# Reading an acidic helix: an antibody against a VRR-NUC domain protein

The target is a VRR-NUC domain-containing protein, and the surface covered here is mostly one helix near its C-terminal end. Glu84, just ahead of the helix, joins Lys86, Glu87 and Glu88 to make a strongly charged patch. Leu90 adds a greasy spot, and Asn91, Gln94 and Gln95 continue the surface in polar, uncharged chemistry. Ala21, on a separate helix, lies at the edge.

Target sequence: MARSSRLESGFQDRLIESLKALFPGCMVFKMDQIQGLPDLLILYGEKWASLECKRSATAKKRPNQDYYVEKMNDMSFSRFVCPENKEEVLNELQQAFQP

The binder is an antibody Fv with a heavy chain (HC) and a light chain (LC), each numbered sequentially from its first residue. In the starting model, HC mostly covered the acidic patch, while LC covered the glutamines and Ala21.

Starting binder sequence: VH: EVQLQESGPSLVKPSQTLSLTCSVTGDSDDVTNWNWIRKFPGNKLEYMGYIFYSGNTFYSPSLKSRISITRDTSKNQHYLQLNSVTSEDTATYYCASNSDGIILAFAYWGQGTTLTVSS VL: DIVMTQSHKFMSTSVGHRVSITCKASQDVNKLVAWYQQKPGQSPKLLIYWASTRATGVPDRFTGSGSGTDFTLTISNVQSEDLADYFCQQSYSLLKTFGGGTKLEIK

A model of the two together, with the target as the first chain:
Amino acid sequence: MARSSRLESGFQDRLIESLKALFPGCMVFKMDQIQGLPDLLILYGEKWASLECKRSATAKKRPNQDYYVEKMNDMSFSRFVCPENKEEVLNELQQAFQP
Amino acid sequence: EVQLQESGPSLVKPSQTLSLTCSVTGDSDDVTNWNWIRKFPGNKLEYMGYIFYSGNTFYSPSLKSRISITRDTSKNQHYLQLNSVTSEDTATYYCASNSDGIILAFAYWGQGTTLTVSS
Amino acid sequence: DIVMTQSHKFMSTSVGHRVSITCKASQDVNKLVAWYQQKPGQSPKLLIYWASTRATGVPDRFTGSGSGTDFTLTISNVQSEDLADYFCQQSYSLLKTFGGGTKLEIK
Repeated sequence: MARSSRLESGFQDRLIESLKALFPGCMVFKMDQIQGLPDLLILYGEKWASLECKRSATAKKRPNQDYYVEKMNDMSFSRFVCPENKEEVLNELQQAFQP
Repeated sequence: EVQLQESGPSLVKPSQTLSLTCSVTGDSDDVTNWNWIRKFPGNKLEYMGYIFYSGNTFYSPSLKSRISITRDTSKNQHYLQLNSVTSEDTATYYCASNSDGIILAFAYWGQGTTLTVSS
Repeated sequence: DIVMTQSHKFMSTSVGHRVSITCKASQDVNKLVAWYQQKPGQSPKLLIYWASTRATGVPDRFTGSGSGTDFTLTISNVQSEDLADYFCQQSYSLLKTFGGGTKLEIK
């Protein structure tokens, strides 16, 4: 994983803007201080999700990231997200966040 | 900018399969989902389904037994097949996509291709 | 299926006036409604998405409002080139559905 954090951060900021537009009143937390946890935690009413940002669909997934995404997805909703799948992931999340 | 263009036959006989192609030009890397919508005589729009970059699809329940949406990323094309057509499938067919940053709405539309189903 | 109802099939107005086109969803769709303009012989053009956000290049005289089940497209200072069909569309469900359209005529 040698991809520039600037590229991931720029994508991440635009993703946060989309999340706030799609889910008015949601809270979005950056979890980048704990190694292996997904980058974003989203709280929306009584629902939550986490998203791990990658620069591309082929970017490496570290073993700790795989573990947390799988575990959190078992509990609620968690995905790896990148520019190529962003619209699909947000479509799925929008469905998951329905009552 | 992104440009979408539908192509295919303008006339198909009942019971045949309709096959349409959507070609994407311009900033094609910005298009990661592909949708088909049709407009009937009488001005009614109907959503048919999508395919995402991943290959995952959704089809309208009313069409799911007859519809197939596929893609060829190397040609920047995606395809609609609709089996066993009847006169009720006569419509103008559009391909459409979201743009980056505009989720769950169709920012790009092809010009449309009119298909008539007639014996 | 979520039914989107545009109760007025036709509306008539004059240049410079204000018109409001309404759309009602059969269930709560949050703010996930888009509005399209389709001029004669052309493809639909996205005007508004997420109920109230204007698409790039759309004049600010087009405004969208609403949430839940009741949505409105308002065109202020109507121009002759606004002659078109206007459609609402929900994207709350995977099966997107469109309103029946409202044809705006300029007298």

Nothing here was measured in a laboratory: the structures and the binding outcomes are all computational predictions. Each mutant below is compared with the working design, meaning the best version so far.

## 1. LC Tyr92 to Thr, LC Ser93 to Asn

Both swaps fell in CDR-L3. Tyr92 lay against the target's Gln98 and made backbone hydrogen bonds to Gln94, Gln95 and Gln98. Its neighbor Ser93 only grazed Gln95.

What this double mutant did to predicted binding, relative to the working design, was reduce it by a large margin, so the working design stayed unchanged. The model found no reliable placement for the mutant, leaving no new contacts to read. Thr is much smaller than Tyr and has no ring, so lost contact with Gln98 may have contributed.

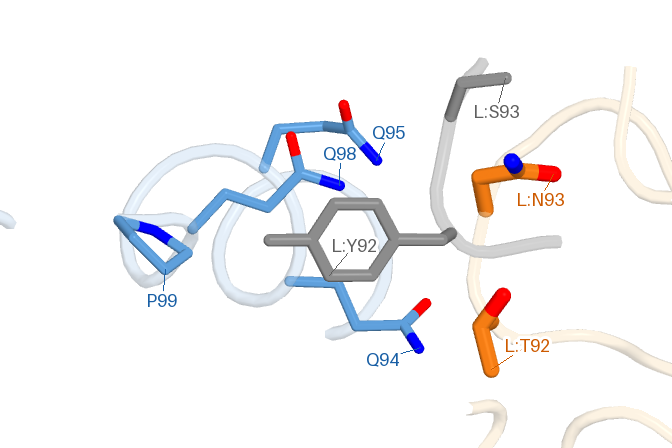
LC Tyr92 to Thr and LC Ser93 to Asn near target residues Gln94, Gln95, Gln98 and Pro99, with old side chains gray, new ones orange and target residues blue. Here and below, any dashes link polar atoms that lie close in one sampled model; the text counts only contacts that most of the models share.

## 2. HC Phe52 to Leu, LC Tyr92 to Leu

HC Phe52, in CDR-H2, rested against the target's Glu87, Glu88 and Asn91. LC Tyr92 was again the Gln98 contact. Here both aromatic residues became Leu.

After these swaps, predicted affinity for the target was far lower, and the mutant was dropped. Its binding mode could not be modelled with confidence. Leu is greasy but lacks a flat ring, which may suit this polar surface less well. The pair cannot show which loss mattered more.

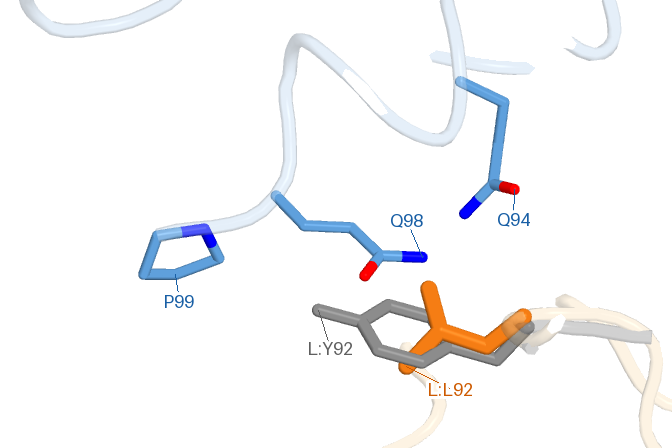
LC Tyr92 to Leu, laid onto the earlier design's pose, beside target residues Gln94, Gln98 and Pro99.

## 3. HC Ser99 to Gln, HC Asp100 to His

These neighbors sit in CDR-H3. Ser99 made only slight contact with the target's Glu87, while Asp100 formed a salt bridge with Lys86.

If tested, this mutant would be expected to come out well behind the working design, which was kept. No dependable pose emerged. A plausible reason is charge: His cannot supply the negative charge that Asp100 offered to Lys86. The longer Gln99 may also have played a part.

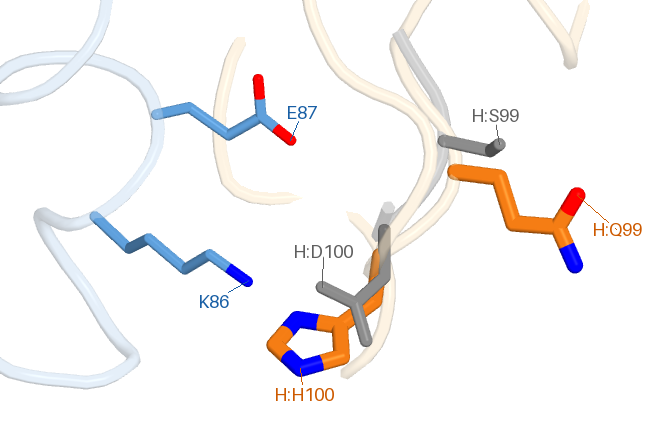
HC Ser99 to Gln and HC Asp100 to His beside target residues Lys86 and Glu87.

## 4. HC Ser54 to Gly, LC Leu32 to Ile

HC Ser54, in CDR-H2, hydrogen-bonded to the target's Glu88. LC Leu32, in CDR-L1, sat against Gln94. Gly removes the Ser side chain altogether, whereas Ile only reshapes a greasy one.

The binding call was a strong predicted weakening relative to the working design, and neither swap was kept. The model gave no trustworthy arrangement. Loss of the Ser54 hydroxyl, and with it a polar partner for Glu88, is one possible cause, but the two swaps were not separated.

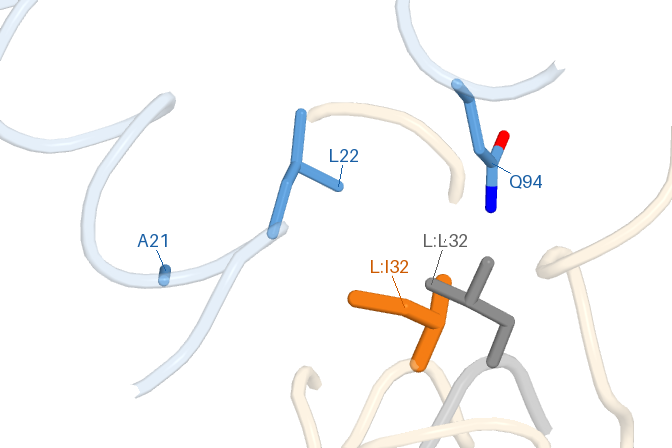
LC Leu32 to Ile near target residues Ala21, Leu22 and Gln94.

## 5. HC Phe52 to Leu, LC Tyr92 to Phe

HC Phe52 still covered Glu87, Glu88 and Asn91, and again became Leu. This time LC Tyr92 kept its ring and lost only its hydroxyl.

Compared with the working design, this mutant was predicted to have much reduced affinity, so the working design stood. Again there was no pose solid enough to interpret. Keeping a ring at LC 92 did not rescue the pair, which hints that losing the ring at HC 52 may be costly.

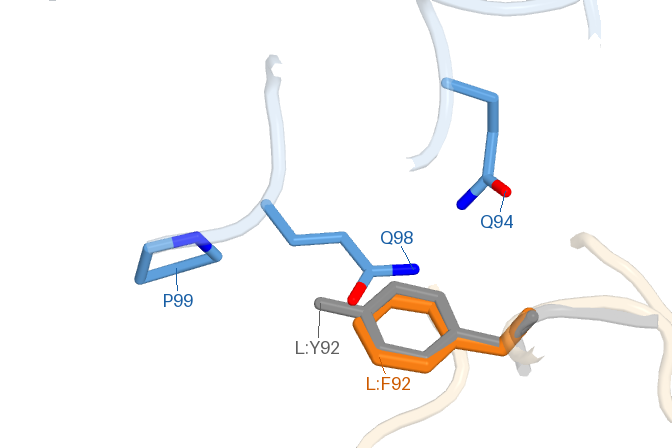
LC Tyr92 to Phe, laid onto the earlier design's pose, beside target residues Gln94, Gln98 and Pro99.

## 6. HC Thr32 to His, LC Lys31 to Asn

HC Thr32, in CDR-H1, touched the target's Glu84 and hydrogen-bonded to Glu87. LC Lys31, in CDR-L1, had no lasting contact.

This mutant was predicted to bind better than the working design, and both swaps were carried forward. His32 kept its contact with Glu84 and hydrogen-bonded to the backbone of Pro83, while Asn31 lightly met Ala21, Leu22 and Pro24. Elsewhere, HC Asp100 gained a salt bridge with Arg14, and LC Tyr92 lost its backbone bond to Gln94. The larger, polar His ring may suit the Pro83 and Glu84 edge, though the gain belongs to the pair.

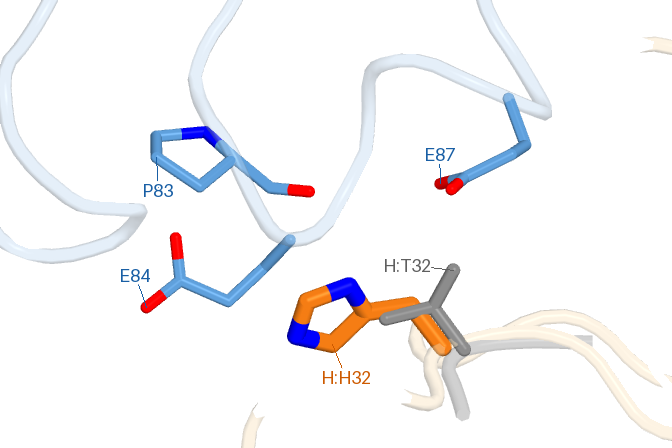
HC Thr32 to His beside target residues Pro83, Glu84 and Glu87.

## 7. HC Phe52 to Tyr, LC Leu32 to Arg

HC Phe52 remained against Glu87, Glu88 and Asn91, and LC Leu32 against Gln94. The first swap added a hydroxyl to a ring, and the second put a long, positively charged side chain in place of a greasy one.

After the swaps, predicted affinity was higher, and this mutant became the working design. Tyr52 stayed on Glu87 and Glu88 and hydrogen-bonded to Asn91. Arg32 touched Leu22 and hydrogen-bonded to its backbone and to Gln94. The added hydroxyl probably helped by giving polar Asn91 a partner, but the two swaps were not tested apart.

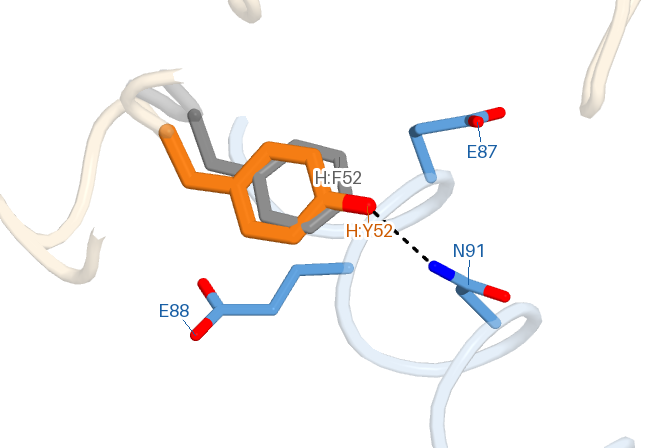
HC Phe52 to Tyr beside target residues Glu87, Glu88 and Asn91.

## 8. HC Leu104 to Trp, LC Tyr92 to Phe

HC Leu104, in CDR-H3, lay against Asn91 and made a backbone hydrogen bond to Glu87. LC Tyr92 touched Gln98 and made backbone bonds to Gln95 and Gln98.

If tested, this mutant should come out behind the working design, which was retained. Trp104 reached Leu22, Glu87, Leu90, Asn91 and Gln94, and hydrogen-bonded to Asn91. Phe92 kept only a backbone bond, now to Gln94, and HC Asn98 lost its contact with Glu87. The bulky Trp may have gained its own contacts at its neighbors' expense.

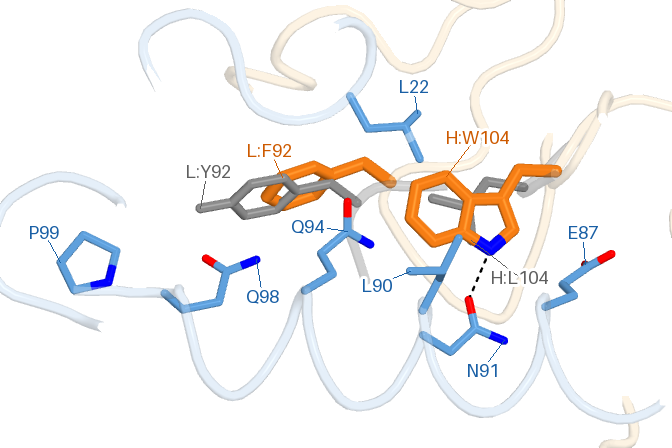
HC Leu104 to Trp and LC Tyr92 to Phe among target residues Leu22, Glu87, Leu90, Asn91, Gln94, Gln98 and Pro99.

## 9. HC Asp29 to Thr, LC Leu94 to Asn

HC Asp29, in CDR-H1, had no steady contact with the target. LC Leu94, in CDR-L3, rested on Gln95.

The binding call was a predicted improvement on the working design, and both swaps were adopted. Thr29 still touched nothing steadily, while Asn94 hydrogen-bonded to Asn91 and Gln95. A polar side chain is a natural match for those two residues, so Asn94 is the likelier contributor, although Thr29 was never tested alone. The gain came despite some losses, including the salt bridge between HC Asp100 and Arg14.

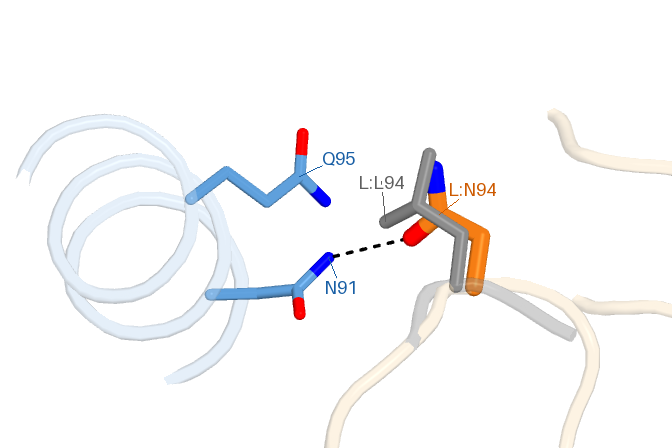
LC Leu94 to Asn beside target residues Asn91 and Gln95.

## 10. HC Ile103 to Val, LC Arg32 to Leu

HC Ile103, in CDR-H3, covered Lys86, Glu87 and Leu90. LC Arg32 held Leu22 and Gln94, and this swap returned it to the original Leu.

Compared with the working design, this mutant was predicted to have about the same affinity, so nothing was carried forward. Val103 kept all three of Ile103's contacts. Leu32 touched Gln94 but gave up the hydrogen bonds and the contact with Leu22. Val is only slightly smaller than Ile, which may explain its tolerance. The result also leaves the value of Arg32 uncertain.

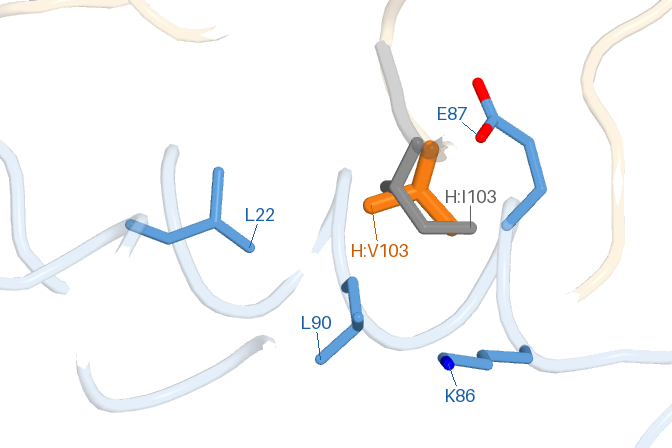
HC Ile103 to Val near target residues Leu22, Lys86, Glu87 and Leu90.

## 11. HC His32 to Asn, HC Tyr53 to Asn

HC His32 sat against Glu84. HC Tyr53, in CDR-H2, covered Ala57 and Glu84. Both rings gave way to small polar side chains.

What this mutant did to predicted binding was reduce it, and the working design stayed in place. Asn32 was well connected, touching Glu84, Asn85 and Glu87 and hydrogen-bonding to the backbones of Pro83 and Glu87. Asn53, however, had only a faint contact with Glu84 and none with Ala57. The lost Tyr53 surface is the likelier problem.

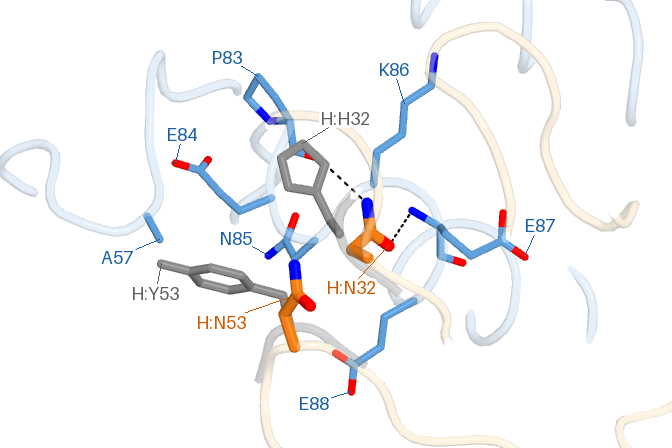
HC His32 to Asn and HC Tyr53 to Asn among target residues Ala57, Pro83, Glu84, Asn85, Lys86, Glu87 and Glu88.

## 12. HC Tyr52 to Lys, LC Asn31 to Arg

HC Tyr52 lay on Glu88 and hydrogen-bonded to Asn91. LC Asn31 hydrogen-bonded to the backbone of Ala21. Both swaps introduced positive charge.

After them, predicted affinity was far lower, and the mutant was set aside. No credible pose was available. Lys might seem a good match for nearby glutamates, but it has no ring, and charge alone apparently did not compensate. Arg31 may also have contributed.

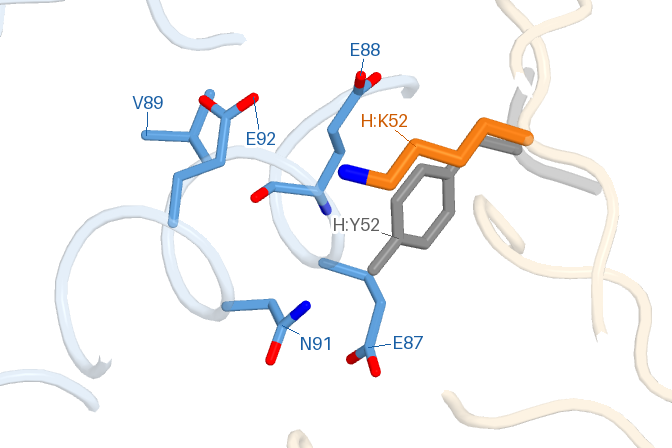
HC Tyr52 to Lys, laid onto the earlier design's pose, near target residues Glu87, Glu88, Val89, Asn91 and Glu92.

## 13. HC Tyr53 to Ala, LC Arg32 to Leu

HC Tyr53 still covered Ala57 and Glu84, and LC Arg32 still held Leu22 and Gln94. Ala removes nearly all of the Tyr side chain.

If tested, this mutant would be expected to land behind the working design, which was kept. Ala53 scarcely met Glu84, and Leu32 touched only Gln94. HC Leu104 also lost its backbone bond to Glu87. Since Leu32 had been part of a roughly neutral pair earlier, the missing Tyr53 ring is the likelier cause.

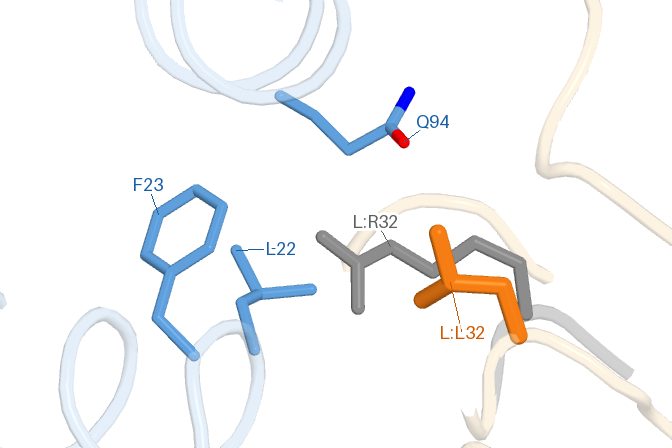
LC Arg32 to Leu beside target residues Leu22, Phe23 and Gln94.

## 14. HC Tyr52 to His, HC Leu104 to Arg

HC Tyr52 served Glu88 and Asn91. HC Leu104 served Asn91 and, through its backbone, Glu87. His is a smaller ring, and Arg is long and charged.

The binding call was a large predicted weakening relative to the working design, so neither swap was retained. The model could not place the mutant convincingly. Putting a charged side chain where a compact greasy one had sat may have been disruptive, but His52 could equally be involved.

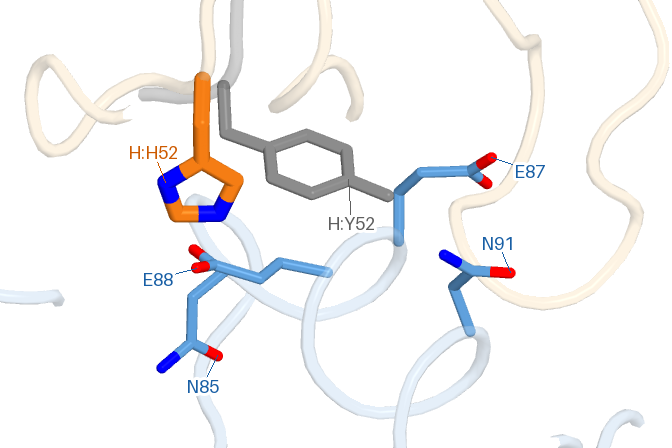
HC Tyr52 to His, laid onto the earlier design's pose, near target residues Asn85, Glu87, Glu88 and Asn91.

## 15. HC His32 to Val, HC Asn98 to Gln

HC His32 touched Glu84. HC Asn98, in CDR-H3, both touched Glu87 and hydrogen-bonded to it.

Compared with the working design, this mutant was predicted to have much lower affinity, and it was not kept. Val32 still met Glu84, and Gln98 still met Glu87 but without the hydrogen bond. HC Asp100 regained a salt bridge with Lys86, while HC Tyr53 lost Ala57. The missing bond to Glu87 may matter, yet these contacts do not fully explain so large a drop.

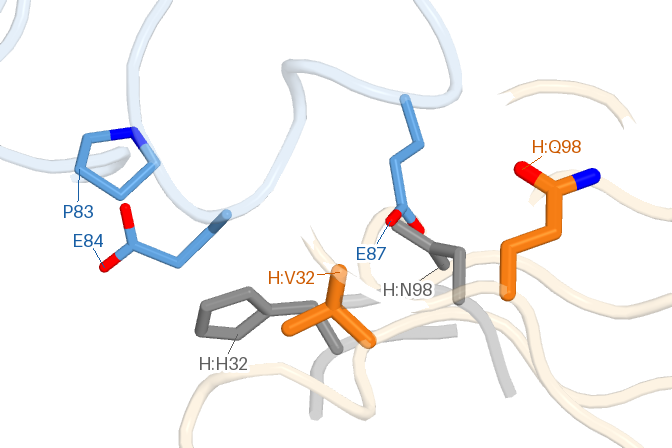
HC His32 to Val and HC Asn98 to Gln beside target residues Pro83, Glu84 and Glu87.

## 16. HC Tyr52 to Phe, HC Leu104 to Tyr

HC Tyr52 and HC Leu104 had the same roles as before, meeting at Asn91. One swap removed a hydroxyl and the other added a large ring.

What this mutant did to predicted binding was reduce it greatly, leaving the working design in place. Phe52 covered Glu87 and Glu88 but no longer bonded to Asn91. Tyr104 touched Leu22, Leu90, Asn91 and Gln94 and hydrogen-bonded to the backbones of Leu90 and Asn91. Those extra contacts did not bring a better prediction, perhaps because Tyr is too bulky there.

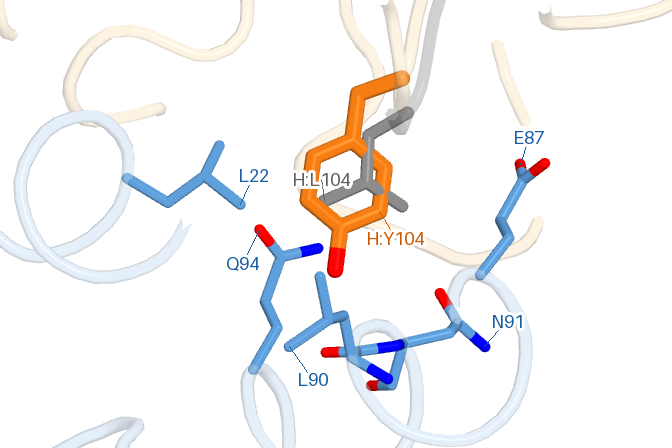
HC Leu104 to Tyr among target residues Leu22, Glu87, Leu90, Asn91 and Gln94.

## 17. HC Asn33 to Arg, HC Leu104 to Tyr

HC Asn33, in CDR-H1, lay against Glu87, and HC Leu104 was as before. Arg brought a positive charge to an acidic neighbor.

After these swaps, predicted affinity was far lower, and the working design remained. Arg33 did form a salt bridge with Glu87, and Tyr104 touched Leu22, Glu87 and Asn91. But the whole binder shifted, and the hydrogen bonds from HC Tyr52 to Asn91 and from HC Ser54 and HC Asn56 to Glu88 disappeared. One new salt bridge probably could not repay that loss.

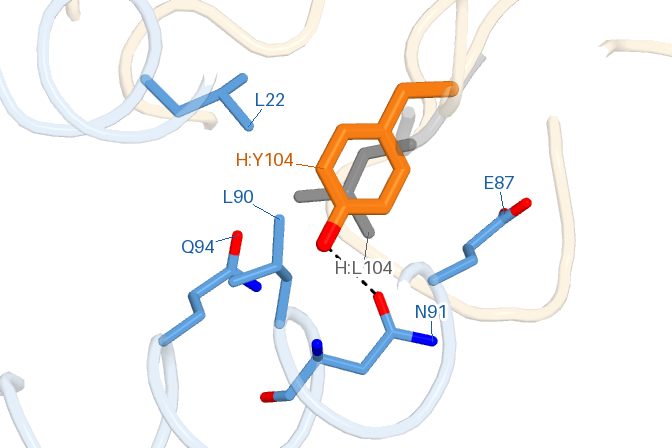
HC Leu104 to Tyr among target residues Leu22, Glu87, Leu90, Asn91 and Gln94.

## The final design

The best design overall was the mutant from section 9. It carries HC Asp29 to Thr, HC Thr32 to His and HC Phe52 to Tyr, with LC Lys31 to Asn, LC Leu32 to Arg and LC Leu94 to Asn. It was predicted to bind far better than the starting binder, with a confidently modelled interface.

Final binder sequence: VH: EVQLQESGPSLVKPSQTLSLTCSVTGDSTDVHNWNWIRKFPGNKLEYMGYIYYSGNTFYSPSLKSRISITRDTSKNQHYLQLNSVTSEDTATYYCASNSDGIILAFAYWGQGTTLTVSS VL: DIVMTQSHKFMSTSVGHRVSITCKASQDVNNRVAWYQQKPGQSPKLLIYWASTRATGVPDRFTGSGSGTDFTLTISNVQSEDLADYFCQQSYSNLKTFGGGTKLEIK

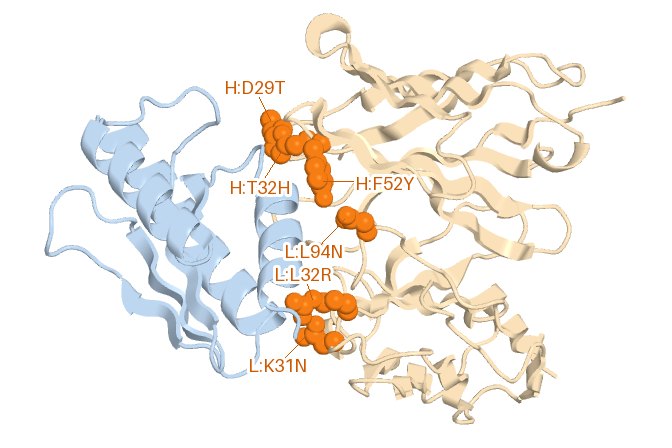
The whole final complex, with the target in pale blue, the binder in pale orange and the side chains that differ from the start as orange spheres.

## What this target wants from a binder

The predictions favor a heavy chain that meets the acidic helix with rings and neutral polar groups. At HC 52 they favor Tyr, which covers Glu88 and bonds to Asn91; Leu, Lys, His and a return to Phe all appeared in much weaker pairs. At HC 53, Tyr is favored for its cover of Ala57 and Glu84, since both pairs that shrank it did worse. His at HC 32 came with a gain, and Asn or Val there with losses, always alongside another swap.

In CDR-H3, a compact greasy residue is favored at HC 104: Trp, Tyr and Arg all came with losses, even where contacts multiplied. Ile or Val seems acceptable at HC 103. Asn98, facing Glu87, and Asp100, near Lys86, look worth keeping, as do Asn33 and Ser54, though each was changed only once and never alone.

On the light chain, the predictions favor Asn at position 94, facing Asn91 and Gln95, and Tyr at position 92, beside Gln98. Asn31 is reasonable near Ala21, while Arg32 looks permitted rather than essential.

The main things to avoid are trading the HC 52 or 53 ring for a smaller side chain, crowding HC 104, and adding positive charge just because glutamates are nearby. On this surface, the predictions favor keeping the whole network of contacts over winning any single new one.